# Minibinder mutations against LptC

The target is LptC from Alteromonadaceae, a protein of the lipopolysaccharide export system. Its site consists mainly of an exposed β-strand edge and nearby loops.

Target sequence: MNLFGFNRLGLSISALFTLALLMYLPTWMKEEPTLARDKSLDALQPAYTAKNITTTLYDKDGALNHKVFARAMEHYDQLGFVLFQQPRYTLYSDNAKAPWEVTAVEGTLYNNELIQLENNVLIENQSQDDFVRTIQTAFIEINLNSKQMASDEPVEIRGLRYVINSNGFNANLRTQEYELIDHVQTIYSPSN

Starting 63-residue binder: MTEKELYEKAKKAAKNGGPVLLKVNDEELFTIVQFHSNGSLSVHELTEDSEFEGDFEKYRIIV

This is the structural model for those sequences.
């Protein structure tokens, strides 16, 4: 547990640790020891963990690609994945539109490209002008580069005047094209 | 600070690649910035409510 707490006035301890890191930063690349006999055990340890952290990714053109807030994060650098607890993703599909927010109980990011979100997945459109407002499912996989998302689990897609249920779907956040894999029903609000 | 101002400051600090510690606020908390080979930039913000434990000795951090 880190000593960043306000109540302890631990700012002095944090400052000393931070300054020590800054003073020794260049040695990180020179001091990677080769511990051949324990490399597999080192891979099972996270490179870092965090709580209540926000990460923002900017693409090569400087545009916001996404933000993620997580209550807990474990980064397994040698295994190539990141575990999240209670992640909230803010996904930007186009520069002029409001983003999408995606929440779940847990998530796994593979190779900084593929995010799998599990349990109580809720996708909310922050634009009030679009026809799709929410998507709910138990699991979703999102490619952060292509903006494709997919699930084989039951999904509920809601708009202002409709609800769609399907067993699985594909979508692209950039094009906003949706494909229902095994459509079950569509319920329209009465306008008759 | 606007998102554009943060991006520009982080990019300047990470100009030569690798993770860097960037002092973004007047407090002694730092932002961890990483410039990726595909040209993208990751910014990790730490606040008073954040906890962080890590082996950053594997990353080059220059501020």
């Amino acid at each position: 547990m880190n000593l960043f707490g306000f109540n302890r006035l631990g700012l002095s301890i944090s400052a000393l640790f931070t300054l020590a890191l800054l003073m020794y930063l260049p040695t990180w690349m020179k001091e990677e020891p080769t511990l051949a006999r324990d490399k597999s055990l080192d891979a099972l340890q996270p490179a870092y963990t965090a709580k209540n952290i926000t990460t923002t990714l900017y693409d090569k053109d400087g545009a916001l690609n996404h933000k993620v807030f997580a209550r807990a994060m474990e980064h397994y650098d040698q295994l190539g994945f990141v575990l999240f607890q209670q992640p909230r993703y803010t996904l930007y599909s186009d520069n002029a539109k409001a983003p999408w927010e995606v929440t779940a109980v847990e998530g796994t990011l593979y190779n900084n490209e593929l995010i799998q979100l599990e349990n109580n997945v809720l996708i909310e459109n922050q634009s009030q002008d679009d026809f799709v407002r929410t998507i709910q499912t138990a699991f979703i996989e999102i490619n952060l580069n292509s903006k494709q998302m997919a699930s084989d689990e039951p999904v509920e897609i809601r708009g202002l005047r409709y609800v769609i249920n399907s067993n699985g779907f594909n979508a692209n956040l950039r094009t906003q094209e949706y494909e229902l894999i095994d459509h079950v029903q569509t319920i329209y609000s009465p306008s008759n | 600070m606007t998102e554009k101002e943060l991006y520009e400051k982080a990019k300047k600090a990470a100009k030569n690649g690798g993770p860097v510690l960037l002092k973004v606020n007047d407090e002694e908390l730092f932002t961890i910035v990483q410039f990726h080979s595909n040209g993208s930039l990751s910014v990790h913000e730490l606040t008073e409510d954040s906890e962080f434990e890590g082996d950053f000795e594997k990353y080059r951090i220059i501020v």

All structures and binding changes here are computed predictions, not measurements. Each candidate carries binder mutations made on the parent, the best design so far.

## Candidate 1

The mutations are S to T at position 40, F to S at 56 and E to A at 57. Of these, only S40 has a steady contact, with target D59. Predicted binding is essentially unchanged, and the parent stays. T40 also reaches target L57, without evident benefit.

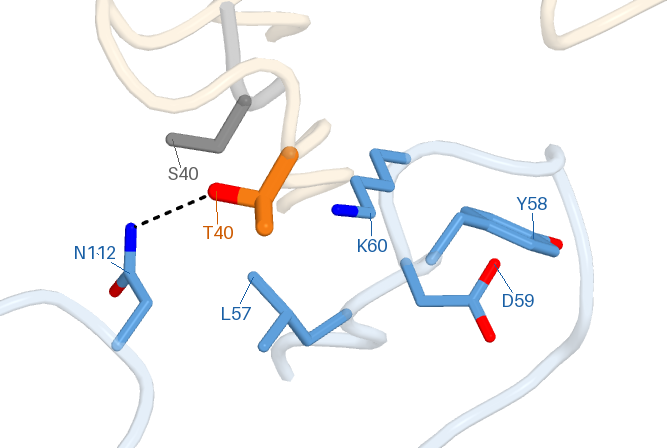
S to T at 40 near target L57 and D59, with the old binder overlaid on the new pose (old side chain gray, new orange, target blue). In every panel, a dashed line is a polar contact in that particular model; a bond that most other predictions lack is treated as absent in the text.

## Candidate 2

Y becomes F at position 7, and V becomes I at 43. Both originals touch target Y58, and V43 pairs its backbone with target T56. The pair is predicted to be tolerated, with no gain, so the parent stands. These contacts persist, suggesting that Y7's hydroxyl is dispensable.

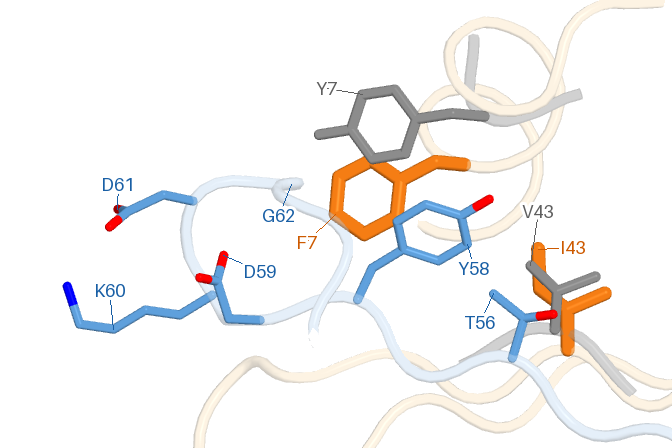
Y to F at 7 and V to I at 43, near target T56, Y58 and G62.

## Candidate 3

G goes to P at position 54, and F to I at 56. G54 grazes target A47 and Y48, while F56 has no lasting contact. Predicted binding is improved, making this the parent. P54 rests against target Y48, and I56 stays free. Proline may supply nonpolar surface and stiffen the loop, though its effect is not isolated.

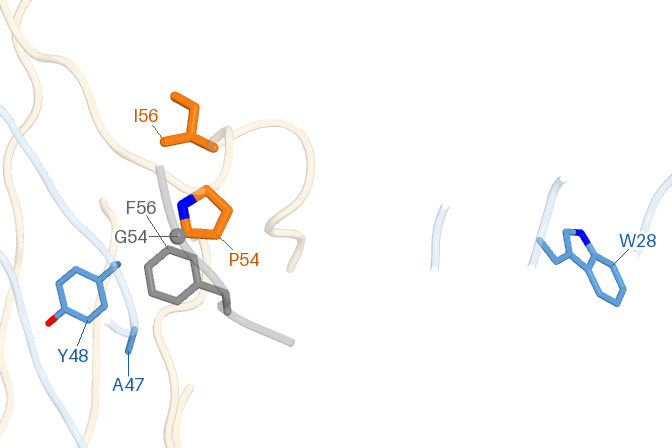
G to P at 54 and F to I at 56, near target A47 and Y48.

## Candidate 4

Here E changes to L at position 3, and S to T at 50. E3 hydrogen-bonds to target Y58, and S50 to the target N52 backbone. The combination is predicted to be damaging and is dropped. T50 keeps its bond, but the pose shifts and binder L3 and Y7 lose Y58. Leucine cannot hydrogen-bond through its side chain, which may loosen the helix's hold.

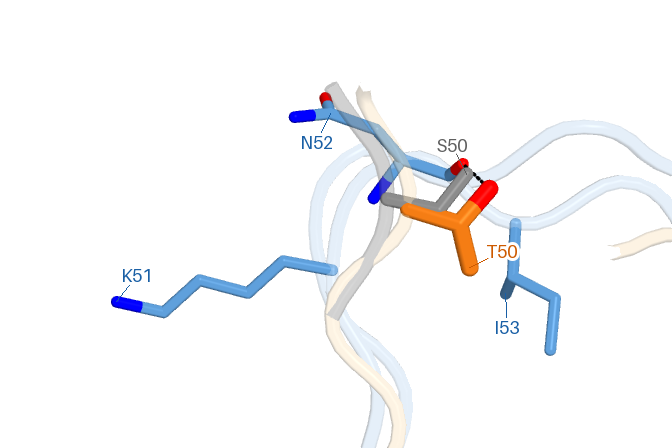
S to T at 50, near target N52 and I53.

## Candidate 5

This candidate has E to M at position 3, S to A at 40 and S to N at 42. E3 bonds to target Y58, S40 touches target L57, and S42 brushes the same strand. Predicted binding is reduced, so the parent remains. N42 meets target T55, but A40 makes little contact, and binder M3 and Y7 lose Y58, again suggesting that E3 anchors the helix.

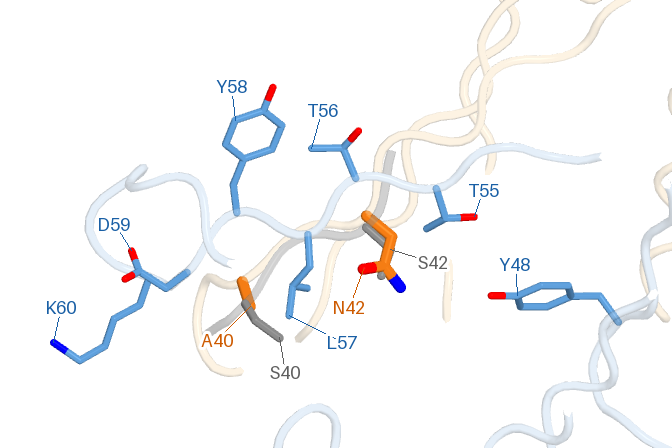
S to A at 40 and S to N at 42, along target T55 to K60.

## Candidate 6

L becomes V at position 6, and G becomes A at 39. L6 skims target Y58, and G39 skims target D59 and K60. The mutations are predicted to be damaging and are discarded. A39 meets K60, while binder V6 and L41 lose side-chain contact with Y58. The smaller valine may support that patch less well.

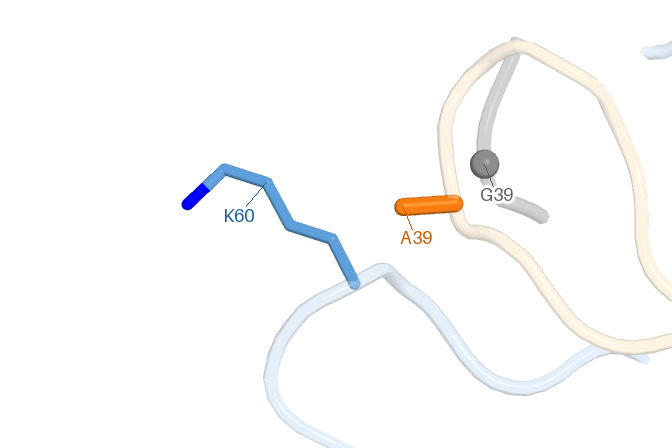
G to A at 39, beside target K60.

## Candidate 7

The mutations are E to A at position 51 and P to E at 54. E51 lies against target K51 and pairs with its backbone, while P54 touches target Y48. With predicted binding reduced, the parent is kept. A51 retains only the backbone pairing. E54 still touches Y48, but a flexible, charged side chain may suit that ring less well.

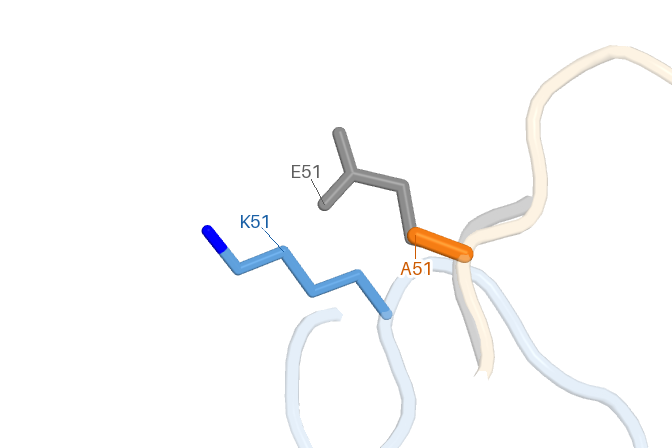
E to A at 51, beside target K51.

## Candidate 8

S goes to M at position 42, and L to D at 46. S42 lightly touches target T55 to L57, and L46 sits against target I53. Predicted binding is reduced, and neither is kept. M42 reaches target T55, L57, V82 and L109, yet D46 scarcely meets I53 and binder E3 loses its bond to target Y58. A charge beside nonpolar I53 may outweigh the added packing.

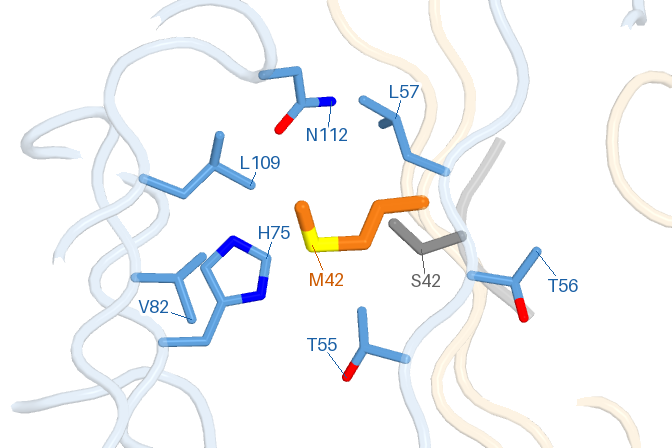
S to M at 42, near target T55, L57, V82 and L109.

## Candidate 9

L changes to G at position 6, and F to Q at 52. L6 grazes target Y58, and F52 covers target Y48, A50 and I53. This is predicted to be severely damaging, so the parent stays. No reliable complex emerges. Glycine may destabilize the helix, and polar glutamine may fit F52's hydrophobic patch poorly.

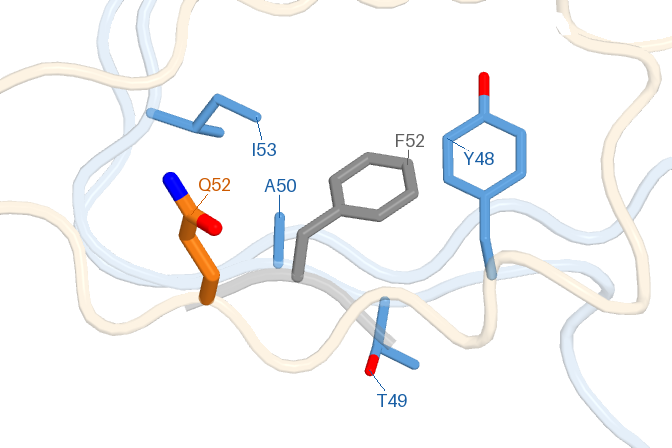
F to Q at 52, overlaid on the parent's pose near target Y48, A50 and I53.

## Candidate 10

F to Q at position 52 now accompanies E to A at 53. F52 covers the patch around target Y48, and E53 pairs its backbone with target T49. Predicted binding is sharply reduced, and the candidate is dropped. The binder's placement is uncertain. Alanine can still pair through its backbone, so losing phenylalanine is the likelier cause.

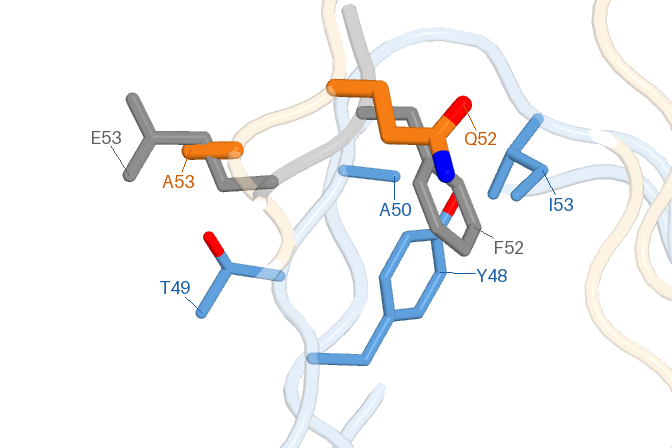
F to Q at 52 and E to A at 53, near target Y48, T49, A50 and I53.

## Candidate 11

Q becomes H at position 34, and S becomes T at 40. Q34 hydrogen-bonds to target D77, and S40 touches target L57. The pair is predicted to be advantageous and becomes the parent. H34 bonds to target Y48 and lies against it and target H75. T40 adds target D59 and a bond to target N112. Since T40 brought no gain in candidate 1, the histidine ring may matter more, or the two may cooperate.

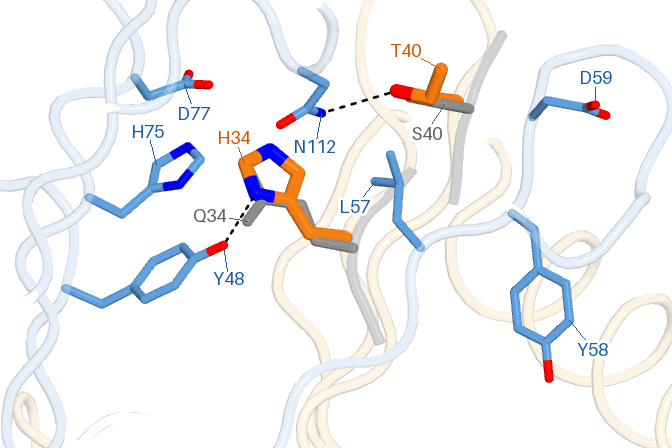
Q to H at 34 and S to T at 40, near target Y48, H75, L57 and N112.

## Candidate 12

The mutations are V to P at position 43, E to N at 45 and F to Q at 52. V43 and E45 pair with the backbones of target T56 and T54, while F52 touches target Y48 and A50. Predicted binding is greatly reduced, leaving the parent in place. The complex cannot be modelled reliably. Besides the lost phenylalanine, proline's missing backbone NH probably disrupts strand pairing.

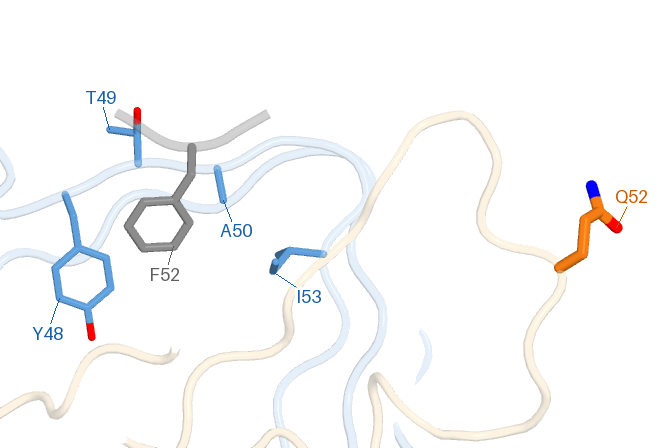
F to Q at 52, overlaid on the parent's pose near target Y48 and A50.

## Candidate 13

L goes to N at position 41, and E to D at 51. Through both backbone and side chain, L41 contacts target Y58 and E51 contacts target K51. The mutations are predicted to be damaging and are set aside. Only their backbone bonds survive, and binder E3 and Y7 also lose Y58. Polar asparagine may break up the cluster around that ring.

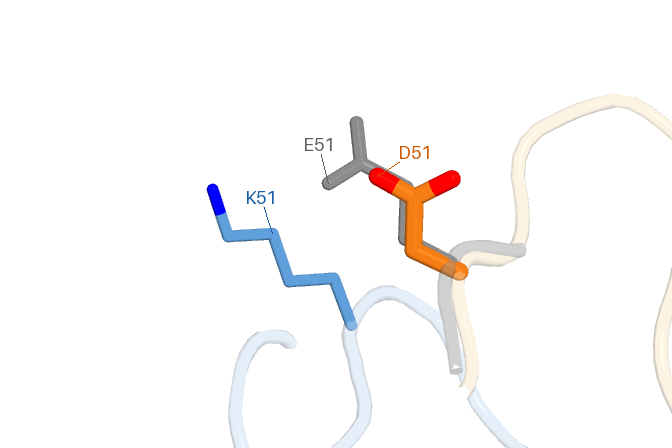
E to D at 51, beside target K51.

## Candidate 14

Here E changes to D at position 3, T to S at 40 and I to G at 56. E3 bonds to target Y58 and forms a salt bridge with target K67. T40 contacts target L57, D59 and N112, while I56 has no steady partner. Predicted binding is strongly reduced, so the parent remains. The shorter D3 merely touches Y58, and S40 keeps only D59. These losses may combine with a loop loosened by glycine.

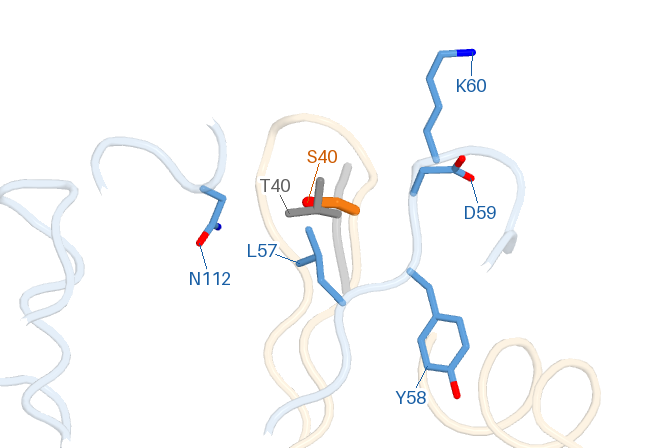
T to S at 40, near target L57, D59 and N112.

## Candidate 15

T to S at position 40 comes with F to S at 52. T40 contacts target L57, D59 and N112, and F52 touches target Y48 and A50. The pair is predicted to be highly damaging and is discarded. S40 keeps only D59. S52 retains both partners, but binder P19 and H34 lose Y48, suggesting that phenylalanine's bulk organizes this patch.

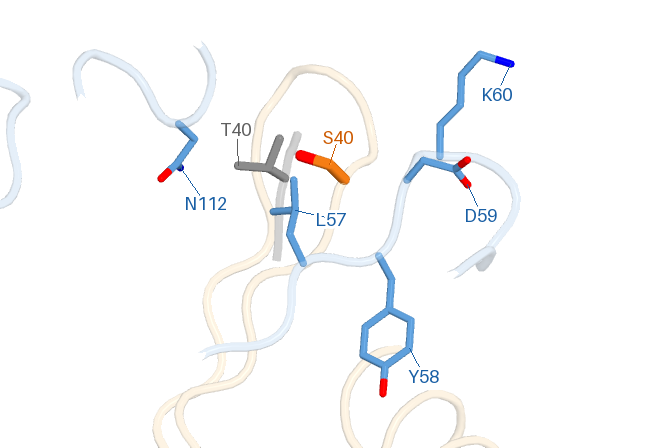
T to S at 40, near target L57, D59 and N112.

## Candidate 16

L becomes F at position 6, S becomes T at 50, and E becomes V at 51. L6 grazes target Y58, S50 bonds to the target N52 backbone, and E51 lies against and pairs with target K51. Predicted binding is improved, and all three are carried forward. The contacts do not explain why: F6 and T50 match their predecessors, and V51 keeps only the backbone pairing. Valine favors strands more than alanine or aspartate does, and may steady this one.

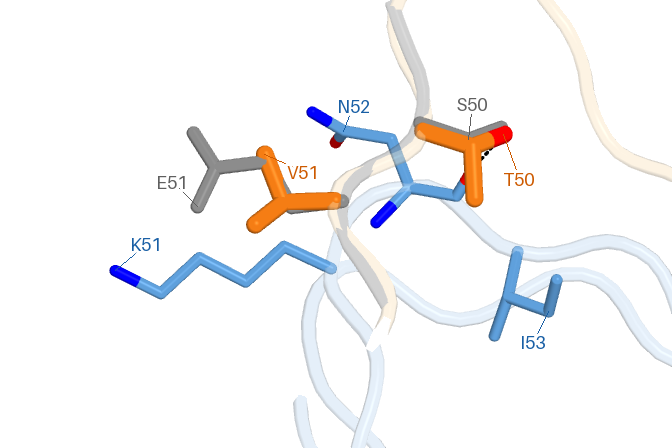
S to T at 50 and E to V at 51, near target K51, N52 and I53.

## What this target wants

Candidate 16 is the best design, with a confidently modelled interface and predicted binding greatly improved over the start.

Final sequence: MTEKEFYEKAKKAAKNGGPVLLKVNDEELFTIVHFHSNGTLSVHELTEDTVFEPDIEKYRIIV

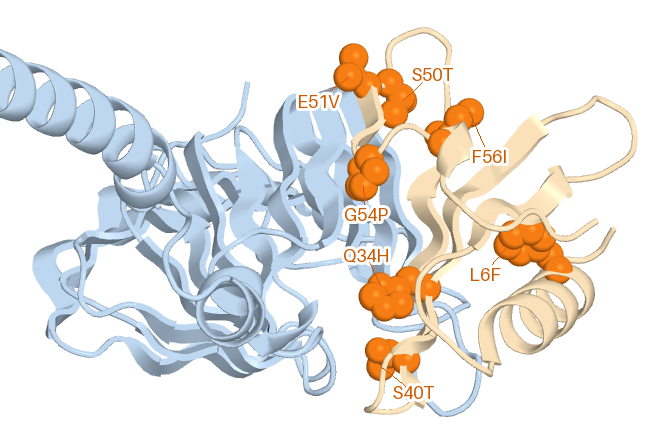
The final complex, with the target pale blue, the binder pale orange and mutated side chains as orange spheres.

The predictions favor backbone pairing along the target's edge, from binder positions 41, 43, 45, 51 and 53 to target Y58, T56, T54, K51 and T49. Strand-forming residues suit these positions, and proline is best avoided.

Two target tyrosines appear to anchor the interface. Around Y58, the predictions favor binder glutamate at 3, an aromatic ring at 7 and nonpolar side chains at 41 and 43, with a large residue at 6 nearby. Around Y48, they favor binder F52, H34 and P54, while T40 links to target L57, D59 and N112.

They disfavor small or polar replacements for binder F52, replacing E3, a polar residue at 41 and a charge at 46. Because the mutations come in groups, these preferences remain inferences, and extra contacts alone do not ensure better predicted binding.